# Tuning an antibody against a DUF6794 protein

The target is a DUF6794 domain-containing protein from Pseudomonadota.

Target (residues unprefixed): MGNNWSSIHRDVLHSPVTVAEAVARLLLVLEEKDQLTIAAMEPNNLIDLHFGLGLAIRNAYDLHNPDNPLLLECATSHPDDAALFIIHALWQRLQ

Starting Fv (heavy H: and light L:, each numbered sequentially): VH: EVQLVQSGAEVKKPGESLKISCKGSGYSLNGYYIGWVRQMPGKGLEWMGYIDMDESRPRYSEKFKVQVTISADKSISTAYLQWSSLKASDTAMYYCARLFGTDGLTGVIDVWGQGTLVTVSS VL: DIVMTQTPLSLSVTPGQPASISCRSSQSLVFGGGHSYLHWYLQKPGQSPQLLIYEASNRFSGVPDRFSGSGSGTDFTLKISRVEAEDVGVYYCMQLLLDPATFGQGTKVEIK

Backbone model:
């Protein structure tokens, strides 16, 4: 079936309730080279991570659950939009 | 046993509209993304875009975003690819493809439809 | 867009001999703790593509063990240890680390 990134990192990435918490946990599991790659991206291109990091975030943080308080923190009910919001916050943290 | 079944071959003239379909056979496509891939005669595979079957929100590659419309009807587990005005250059085989991503994987395509041949000629 | 470059574009093989196909990406496909976002497909004559190898090295269900994938970063290889007549077709590498997905140009494998 292949690697399940969200399964492998679940103990670190479990259900944060704030965006700051979500970003901090991602920094714990992302390798330095991956952080540099994200930091170098233009912000308008962060949407291109939809099936890569975005999918990993949606699954690891259980964003398909409509009761997840992280959705409110991202001001959206859509898991794709929430993941992108978190990716933007991560990108900003890495500047 | 998991299949994607596409609508049949089409022969059209330039300027005509067309909507082709891709249906999950014997299962629901909810929770999946369906992508569309073009293969021009004798050429390789080109990603056109995809749709989230749950939210019916398409995304397009830049090349195709004004050329086609991707849509879905989740109640019948069907995705669609549509042209409002076909061109001869739209002659190609069109595949739908299921993205395998429900378990946090990399979005690999695990199931392909059989293809729909679209021929557009004067 | 990530550019995927395959070599060779065409390969003519004596049955029973090995074949090797290279795929190079314009940027690293290894991300998020060593996951490779590189997949291999085979399109046999007159058929839809079918998944062979996912995440660089994992054989998909039902794929014979004569197929193997390797590589990391920007360089990936598909090997067929002993080519059989049924292995004829066009092989594609594909990435989906960054949308839009992109495919290599394809490698046509034929029997001599």
């Amino acid at each position: 079936m292949g690697n399940n990134w969200s399964s492998i990192h679940r103990d670190v990435l479990h259900s944060p309730v704030t965006v700051a918490e979500a970003v901090a946990r991602l920094l714990l599991v992302l390798e330095e080279k991956d952080q540099l790659t994200i930091a170098a991206m233009e912000p308008n291109n962060l949407i291109d991570l939809h099936f890569g990091l975005g999918l990993a975030i949606r699954n690891a943080y259980d964003l398909h659950n409509p009761d997840n308080p992280l959705l409110l923190e991202c001001a959206t009910s859509h898991p794709d939009d929430a993941a992108l919001f978190i990716i933007h916050a991560l990108w900003q943290r890495l500047q | 046993e998991v299949q994607l079944v596409q609508s049949g071959a089409e022969v059209k003239k330039p300027g005509e509209s067309l909507k082709i379909s891709c249906k999950g056979s014997g299962y629901s496509l909810n929770g999946y993304y369906i992508g569309w891939v073009r293969q021009m005669p004798g050429k390789g595979l080109e990603w056109m875009g995809y749709i989230d079957m749950d939210e019916s929100r398409p995304r397009y590659s830049e090349k195709f975003k004004v050329q086609v419309t991707i849509s879905a009807d989740k109640s019948i587990s069907t995705a669609y690819l549509q042209w409002s005005s076909l061109k001869a250059s739209d002659t190609a085989m069109y595949y739908c493809a299921r993205l395998f991503g429900t378990d946090g994987l990399t979005g690999v395509i695990d199931v392909w439809g059989q293809g729909t041949l679209v021929t557009v000629s004067s | 867009d990530i550019v995927m470059t395959q070599t060779p574009l065409s390969l003519s093989v004596t049955p029973g001999q090995p074949a090797s196909i290279s795929c190079r990406s314009s940027q690293s496909l290894v991300f998020g703790g060593g996951h490779s976002y590189l997949h291999w497909y085979l399109q046999k004559p007159g058929q839809s593509p079918q998944l062979l190898i996912y995440e660089a090295s994992n054989r998909f269900s039902g794929v014979p063990d004569r197929f193997s994938g390797s590589g990391s970063g920007t360089d990936f290889t598909l090997k067929i240890s002993r080519v059989e007549a049924e292995d004829v077709g066009v092989y594609y590498c594909m990435q989906l680390l960054l949308d839009p997905a992109t495919f290599g140009q394809g490698t046509k494998v034929e029997i001599k």

All structures and outcomes here are computed predictions, untested by experiment.

## Trial 1

Problem: In CDR-H2, H:Arg59 forms a salt bridge with target Asp48 and hydrogen-bonds to the Ile47 backbone. What does H:Arg59Trp do?

Solution: Predicted affinity falls sharply, and no reliable pose emerges. Tryptophan probably cannot replace the charge pairing or fit the space. The starting design remains the parent sequence.

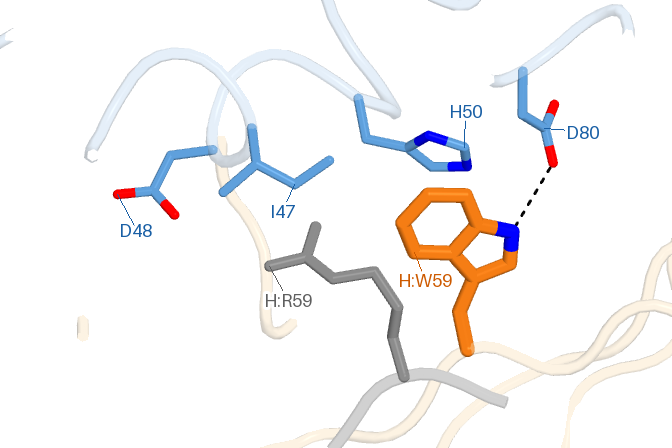
H:Arg59Trp, with the old side chain gray, the new one orange, and target Ile47, Asp48, His50 and Asp80 blue. Throughout, dashed lines are the polar contacts of just the one model drawn; only those that persist from model to model count as bonds in the text.

## Trial 2

Problem: In CDR-L3, L:Leu96 rests against Phe51, while L:Asp99 bonds backbone to backbone with Asp48. How do L:Leu96Asp and L:Asp99Asn fare?

Solution: The pair ranks far worse and is dropped. The pose is too uncertain to read, but burying a charge beside Phe51 is a plausible cause.

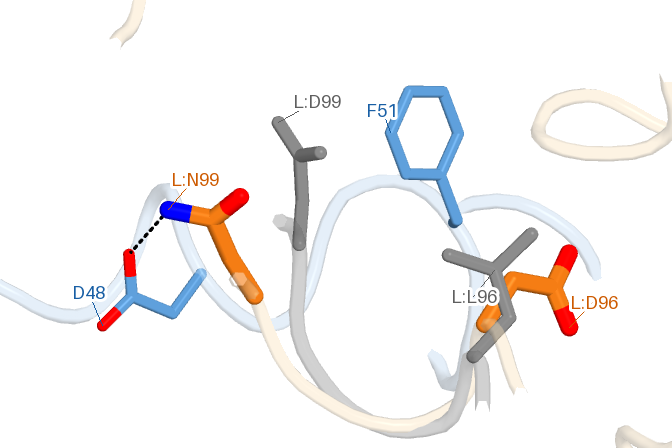
L:Leu96Asp and L:Asp99Asn with target Asp48 and Phe51.

## Trial 3

Problem: L:Gly32 in CDR-L1 hydrogen-bonds through its backbone to Trp5 and Asp34. What follows from L:Gly32Leu?

Solution: The modelled interaction gets stronger, and the mutation joins the parent sequence. Leucine keeps the Asp34 bond and nestles against Trp5 and Leu53, probably covering hydrophobic surface that glycine leaves open.

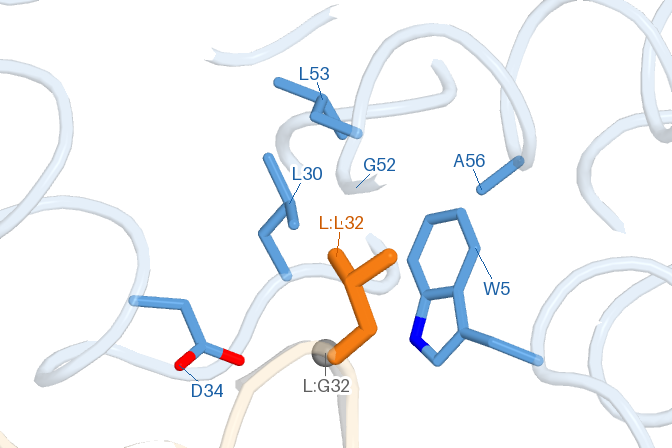
L:Gly32Leu with target Trp5, Asp34 and Leu53.

## Trial 4

Problem: L:Tyr37 in CDR-L1 lies against Gly52. How does L:Tyr37Arg compare?

Solution: It underperforms in silico and is discarded. Arginine finds no lasting contact, suggesting that a flat ring better suits the helix surface exposed at this glycine.

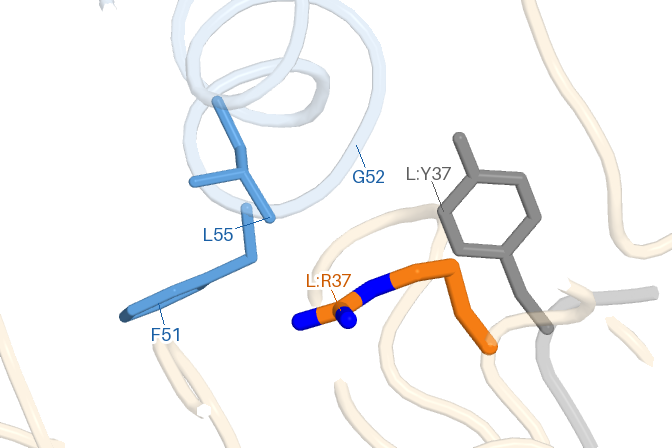
L:Tyr37Arg with target Phe51, Gly52 and Leu55.

## Trial 5

Problem: In CDR-H2, H:Asp52 hydrogen-bonds to His78 near the like-charged Asp80, and H:Glu55 also touches His78. What about H:Asp52His with H:Glu55Leu?

Solution: The ranking barely moves, so the parent sequence stands. The new histidine only grazes His64, while leucine meets His78 and Pro79. Reduced repulsion and added packing may offset the lost bond.

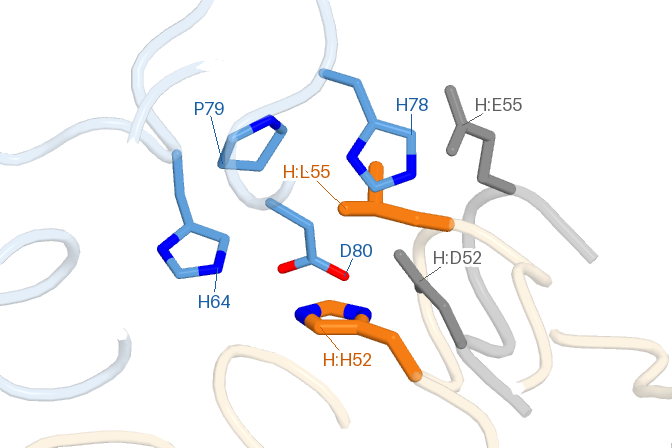
H:Asp52His and H:Glu55Leu with target His64, His78, Pro79 and Asp80.

## Trial 6

Problem: H:Tyr33 in CDR-H1 contacts His50 and Phe51 and hydrogen-bonds to Asp80; H:Phe100 in CDR-H3 touches Met1. What do H:Tyr33Asp and H:Phe100Ile change?

Solution: Predicted affinity holds about level, and neither is kept. Aspartate still meets Phe51 and hydrogen-bonds to His50, perhaps compensating for the missing ring. Isoleucine merely brushes Leu55.

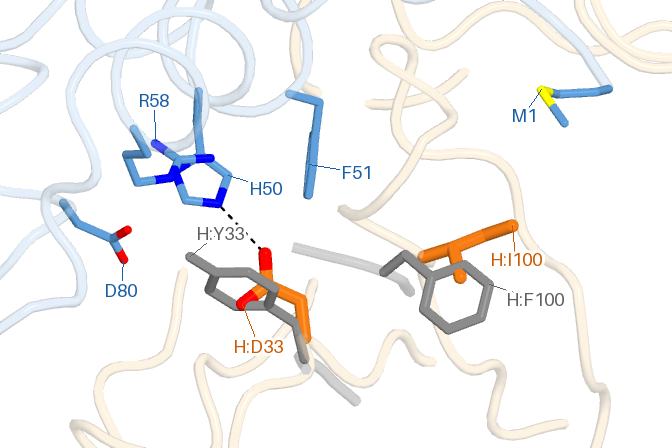
H:Tyr33Asp and H:Phe100Ile with target Met1, His50, Phe51 and Asp80.

## Trial 7

Problem: H:Arg59 now touches Ile47 and hydrogen-bonds to His50, while H:Leu99 in CDR-H3 leans on Phe51. How do H:Arg59Ile and H:Leu99Tyr perform?

Solution: The modelled interaction gets weaker, and both are rejected. Tyrosine still reaches Phe51, but isoleucine loses steady contact. As in trial 1, removing the long, charged arginine is a likely cost, though tyrosine may contribute.

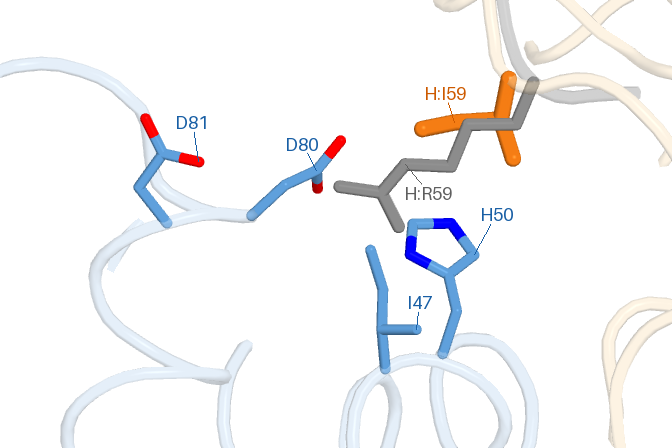
H:Arg59Ile with target Ile47, His50, Asp80 and Asp81.

## Trial 8

Problem: H:Phe100 touches Met1, and the backbone of L:Gly33 in CDR-L1 bonds to Asp34. What comes of H:Phe100Val with L:Gly33Leu?

Solution: The design ranks about the same, leaving the parent sequence unchanged. Valine skims Leu55, and leucine trades the Asp34 bond for contact with His9, possibly an even exchange.

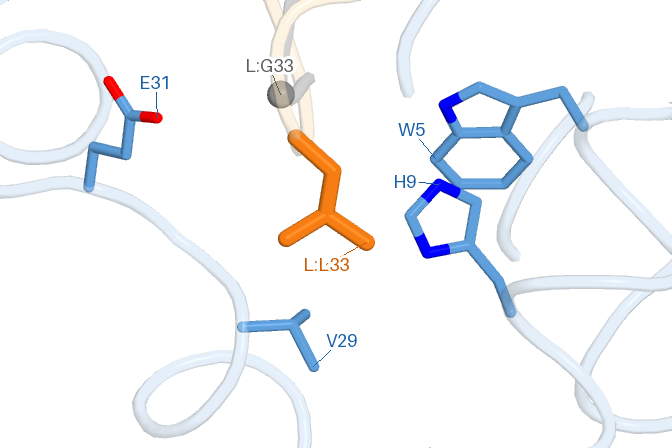
L:Gly33Leu with target Trp5, His9, Val29 and Glu31.

## Trial 9

Problem: H:Asp52 bonds to His78 close to Asp80, and H:Leu105 in CDR-H3 grazes Asn4 and Leu55. What do H:Asp52Glu and H:Leu105Ile do?

Solution: Predicted affinity rises, and both carry forward. Glutamate keeps the His78 bond and also presses against that residue, while isoleucine only brushes Asn3 and Leu55. The longer acid may escape repulsion from Asp80, but neither mutation is tested alone.

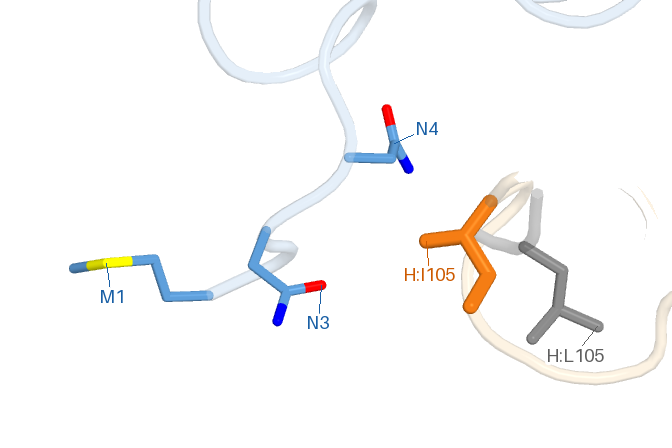
H:Leu105Ile with target Met1, Asn3 and Asn4.

## Trial 10

Problem: H:Gly107 in CDR-H3 scarcely reaches Phe51 and Leu55; L:His35 in CDR-L1 contacts Asn4 and Trp5, bonding to the latter's backbone. How do H:Gly107Ala and L:His35Trp fare?

Solution: Together they outperform the parent sequence in silico and are adopted. Alanine meets Phe51, tryptophan lies along Asn3 and Asn4, and H:Ile105 gains contact with Trp5. Either mutation could help by filling space.

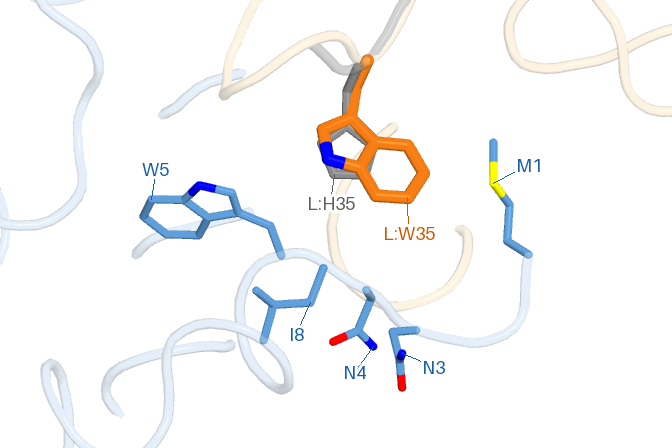
L:His35Trp with target Asn3, Asn4, Trp5 and Ile8.

## Trial 11

Problem: L:Leu96 still rests against Phe51. What is the effect of L:Leu96Val?

Solution: It ranks worse, so leucine stays. The shorter valine hardly reaches Phe51 or Gly52. With trial 2, this suggests that the position needs both length and hydrophobicity.

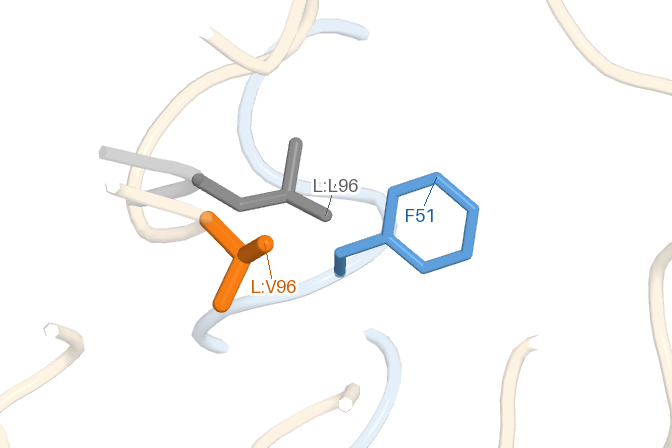
L:Leu96Val with target Phe51.

## Trial 12

Problem: H:Leu99 contacts Phe51, while H:Phe100 now has no stable target partner. What happens with H:Leu99Ile and H:Phe100Ile?

Solution: The pair ranks better and enters the parent sequence. H:Ile99 keeps the Phe51 contact, H:Ile100 remains unengaged, and L:Leu32 recovers a Leu53 contact lost in trial 10. The contacts explain little here; beta-branched side chains might steady the loop.

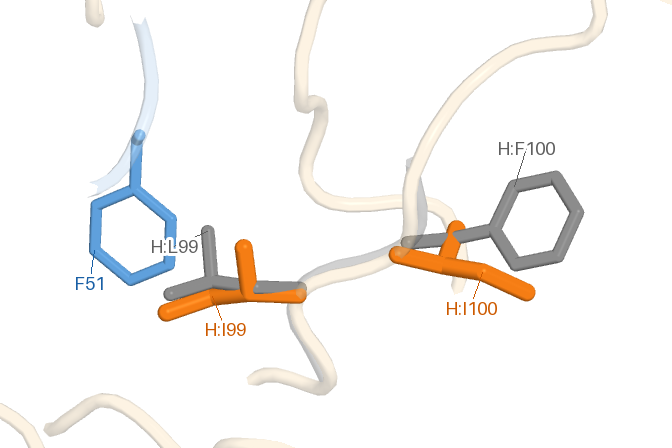
H:Leu99Ile and H:Phe100Ile with target Phe51.

## Trial 13

Problem: H:Glu52 lies against His78, and L:Trp35 now only skims Asn3, Trp5 and Ile8. How do the reversions H:Glu52Asp and L:Trp35His compare?

Solution: Predicted affinity falls, and neither is retained. Aspartate again sits near Asp80, and histidine makes only glancing contact with Asn4 and Trp5. This fits the repulsion proposed in trial 9 without isolating it.

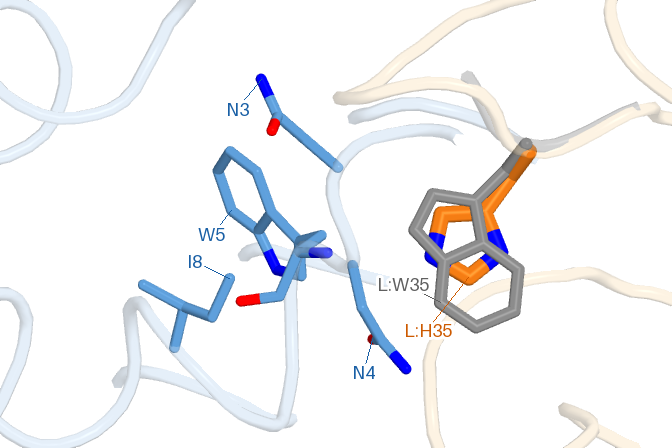
L:Trp35His with target Asn3, Asn4, Trp5 and Ile8.

## Trial 14

Problem: L:Phe31 in CDR-L1 sits among Asp34, Thr37, Ile38 and Leu53; L:Leu98 in CDR-L3 covers Asp48 and Leu49. What do L:Phe31Lys and L:Leu98Ile bring?

Solution: The modelled interaction gets much weaker, and both are dropped. The pose shifts, leaving lysine grazing Thr37 and Asp48, and isoleucine grazing Phe51. A charged side chain probably cannot replace the ring in this largely nonpolar patch, though isoleucine's shape may also matter.

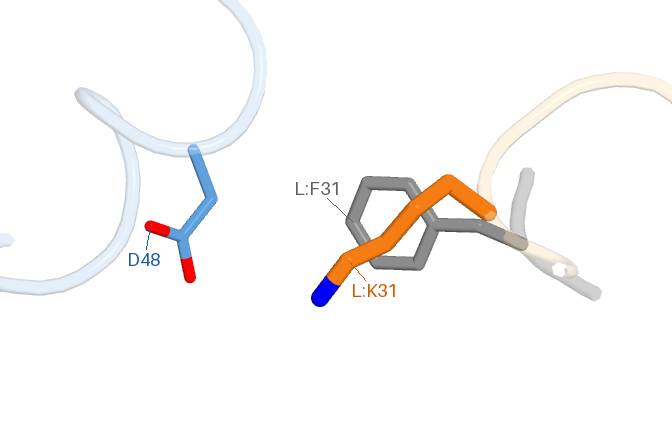
L:Phe31Lys with target Asp48, the old binder overlaid on the new pose.

## Trial 15

Problem: H:Tyr50 in CDR-H2 presses against His50 and Phe51, while L:Trp35 lightly touches Asn3, Trp5 and Ile8. Where do H:Tyr50Arg and L:Trp35Ser lead?

Solution: They underperform in silico and are set aside. Arginine keeps tyrosine's partners and serine hydrogen-bonds to Asn3, but H:Ile105 loses Trp5 and L:Leu98 loses Leu49. Removing either aromatic side chain may loosen the surrounding packing.

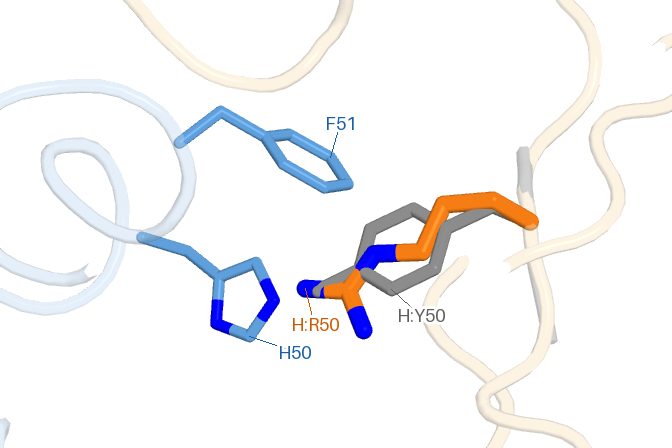
H:Tyr50Arg with target His50 and Phe51.

## What this target wants

The best design comes from trial 12 and ranks far better than the start. It carries H:Asp52Glu, H:Leu99Ile, H:Phe100Ile, H:Leu105Ile, H:Gly107Ala, L:Gly32Leu and L:His35Trp.

Final sequence: VH: EVQLVQSGAEVKKPGESLKISCKGSGYSLNGYYIGWVRQMPGKGLEWMGYIEMDESRPRYSEKFKVQVTISADKSISTAYLQWSSLKASDTAMYYCARIIGTDGITAVIDVWGQGTLVTVSS VL: DIVMTQTPLSLSVTPGQPASISCRSSQSLVFLGGWSYLHWYLQKPGQSPQLLIYEASNRFSGVPDRFSGSGSGTDFTLKISRVEAEDVGVYYCMQLLLDPATFGQGTKVEIK

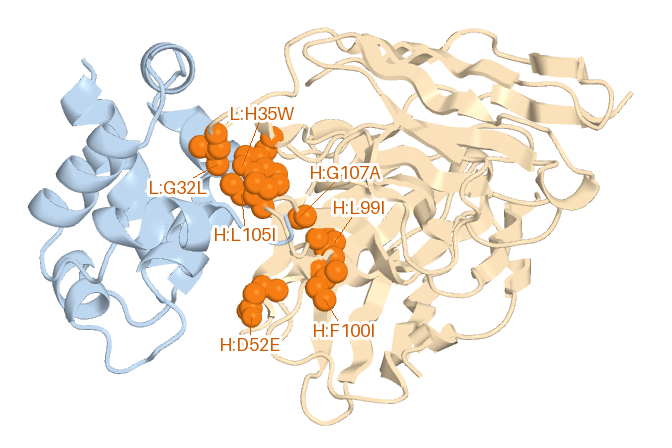
The final complex, with the target pale blue, the binder pale orange and mutated side chains as orange spheres.

The predictions favor hydrophobic and aromatic side chains around target Phe51, supplied by H:Tyr33, H:Tyr50, H:Ile99, H:Ala107 and L:Leu96, although H:33 tolerates aspartate in one pairing. They also favor nonpolar cover across Trp5, Ile38 and Leu53 from L:Phe31 and L:Leu32, and the ring of L:Tyr37 over Gly52. Only L:Leu32 is shown to improve the ranking as a single mutation.

At the polar edge, they favor H:Arg59 beside Asp48 and H:Glu52 against His78, with the unvaried H:Arg57 pairing with Asp81. L:Trp35 also appears preferred despite its light contact, though it is only ever changed alongside another residue.

They argue against shortening L:Leu96, replacing H:Arg59 with a hydrophobic residue or putting arginine at L:37. Paired trials further caution against introducing charge at L:31, L:96 or H:50, or returning H:52 to aspartate beside target Asp80.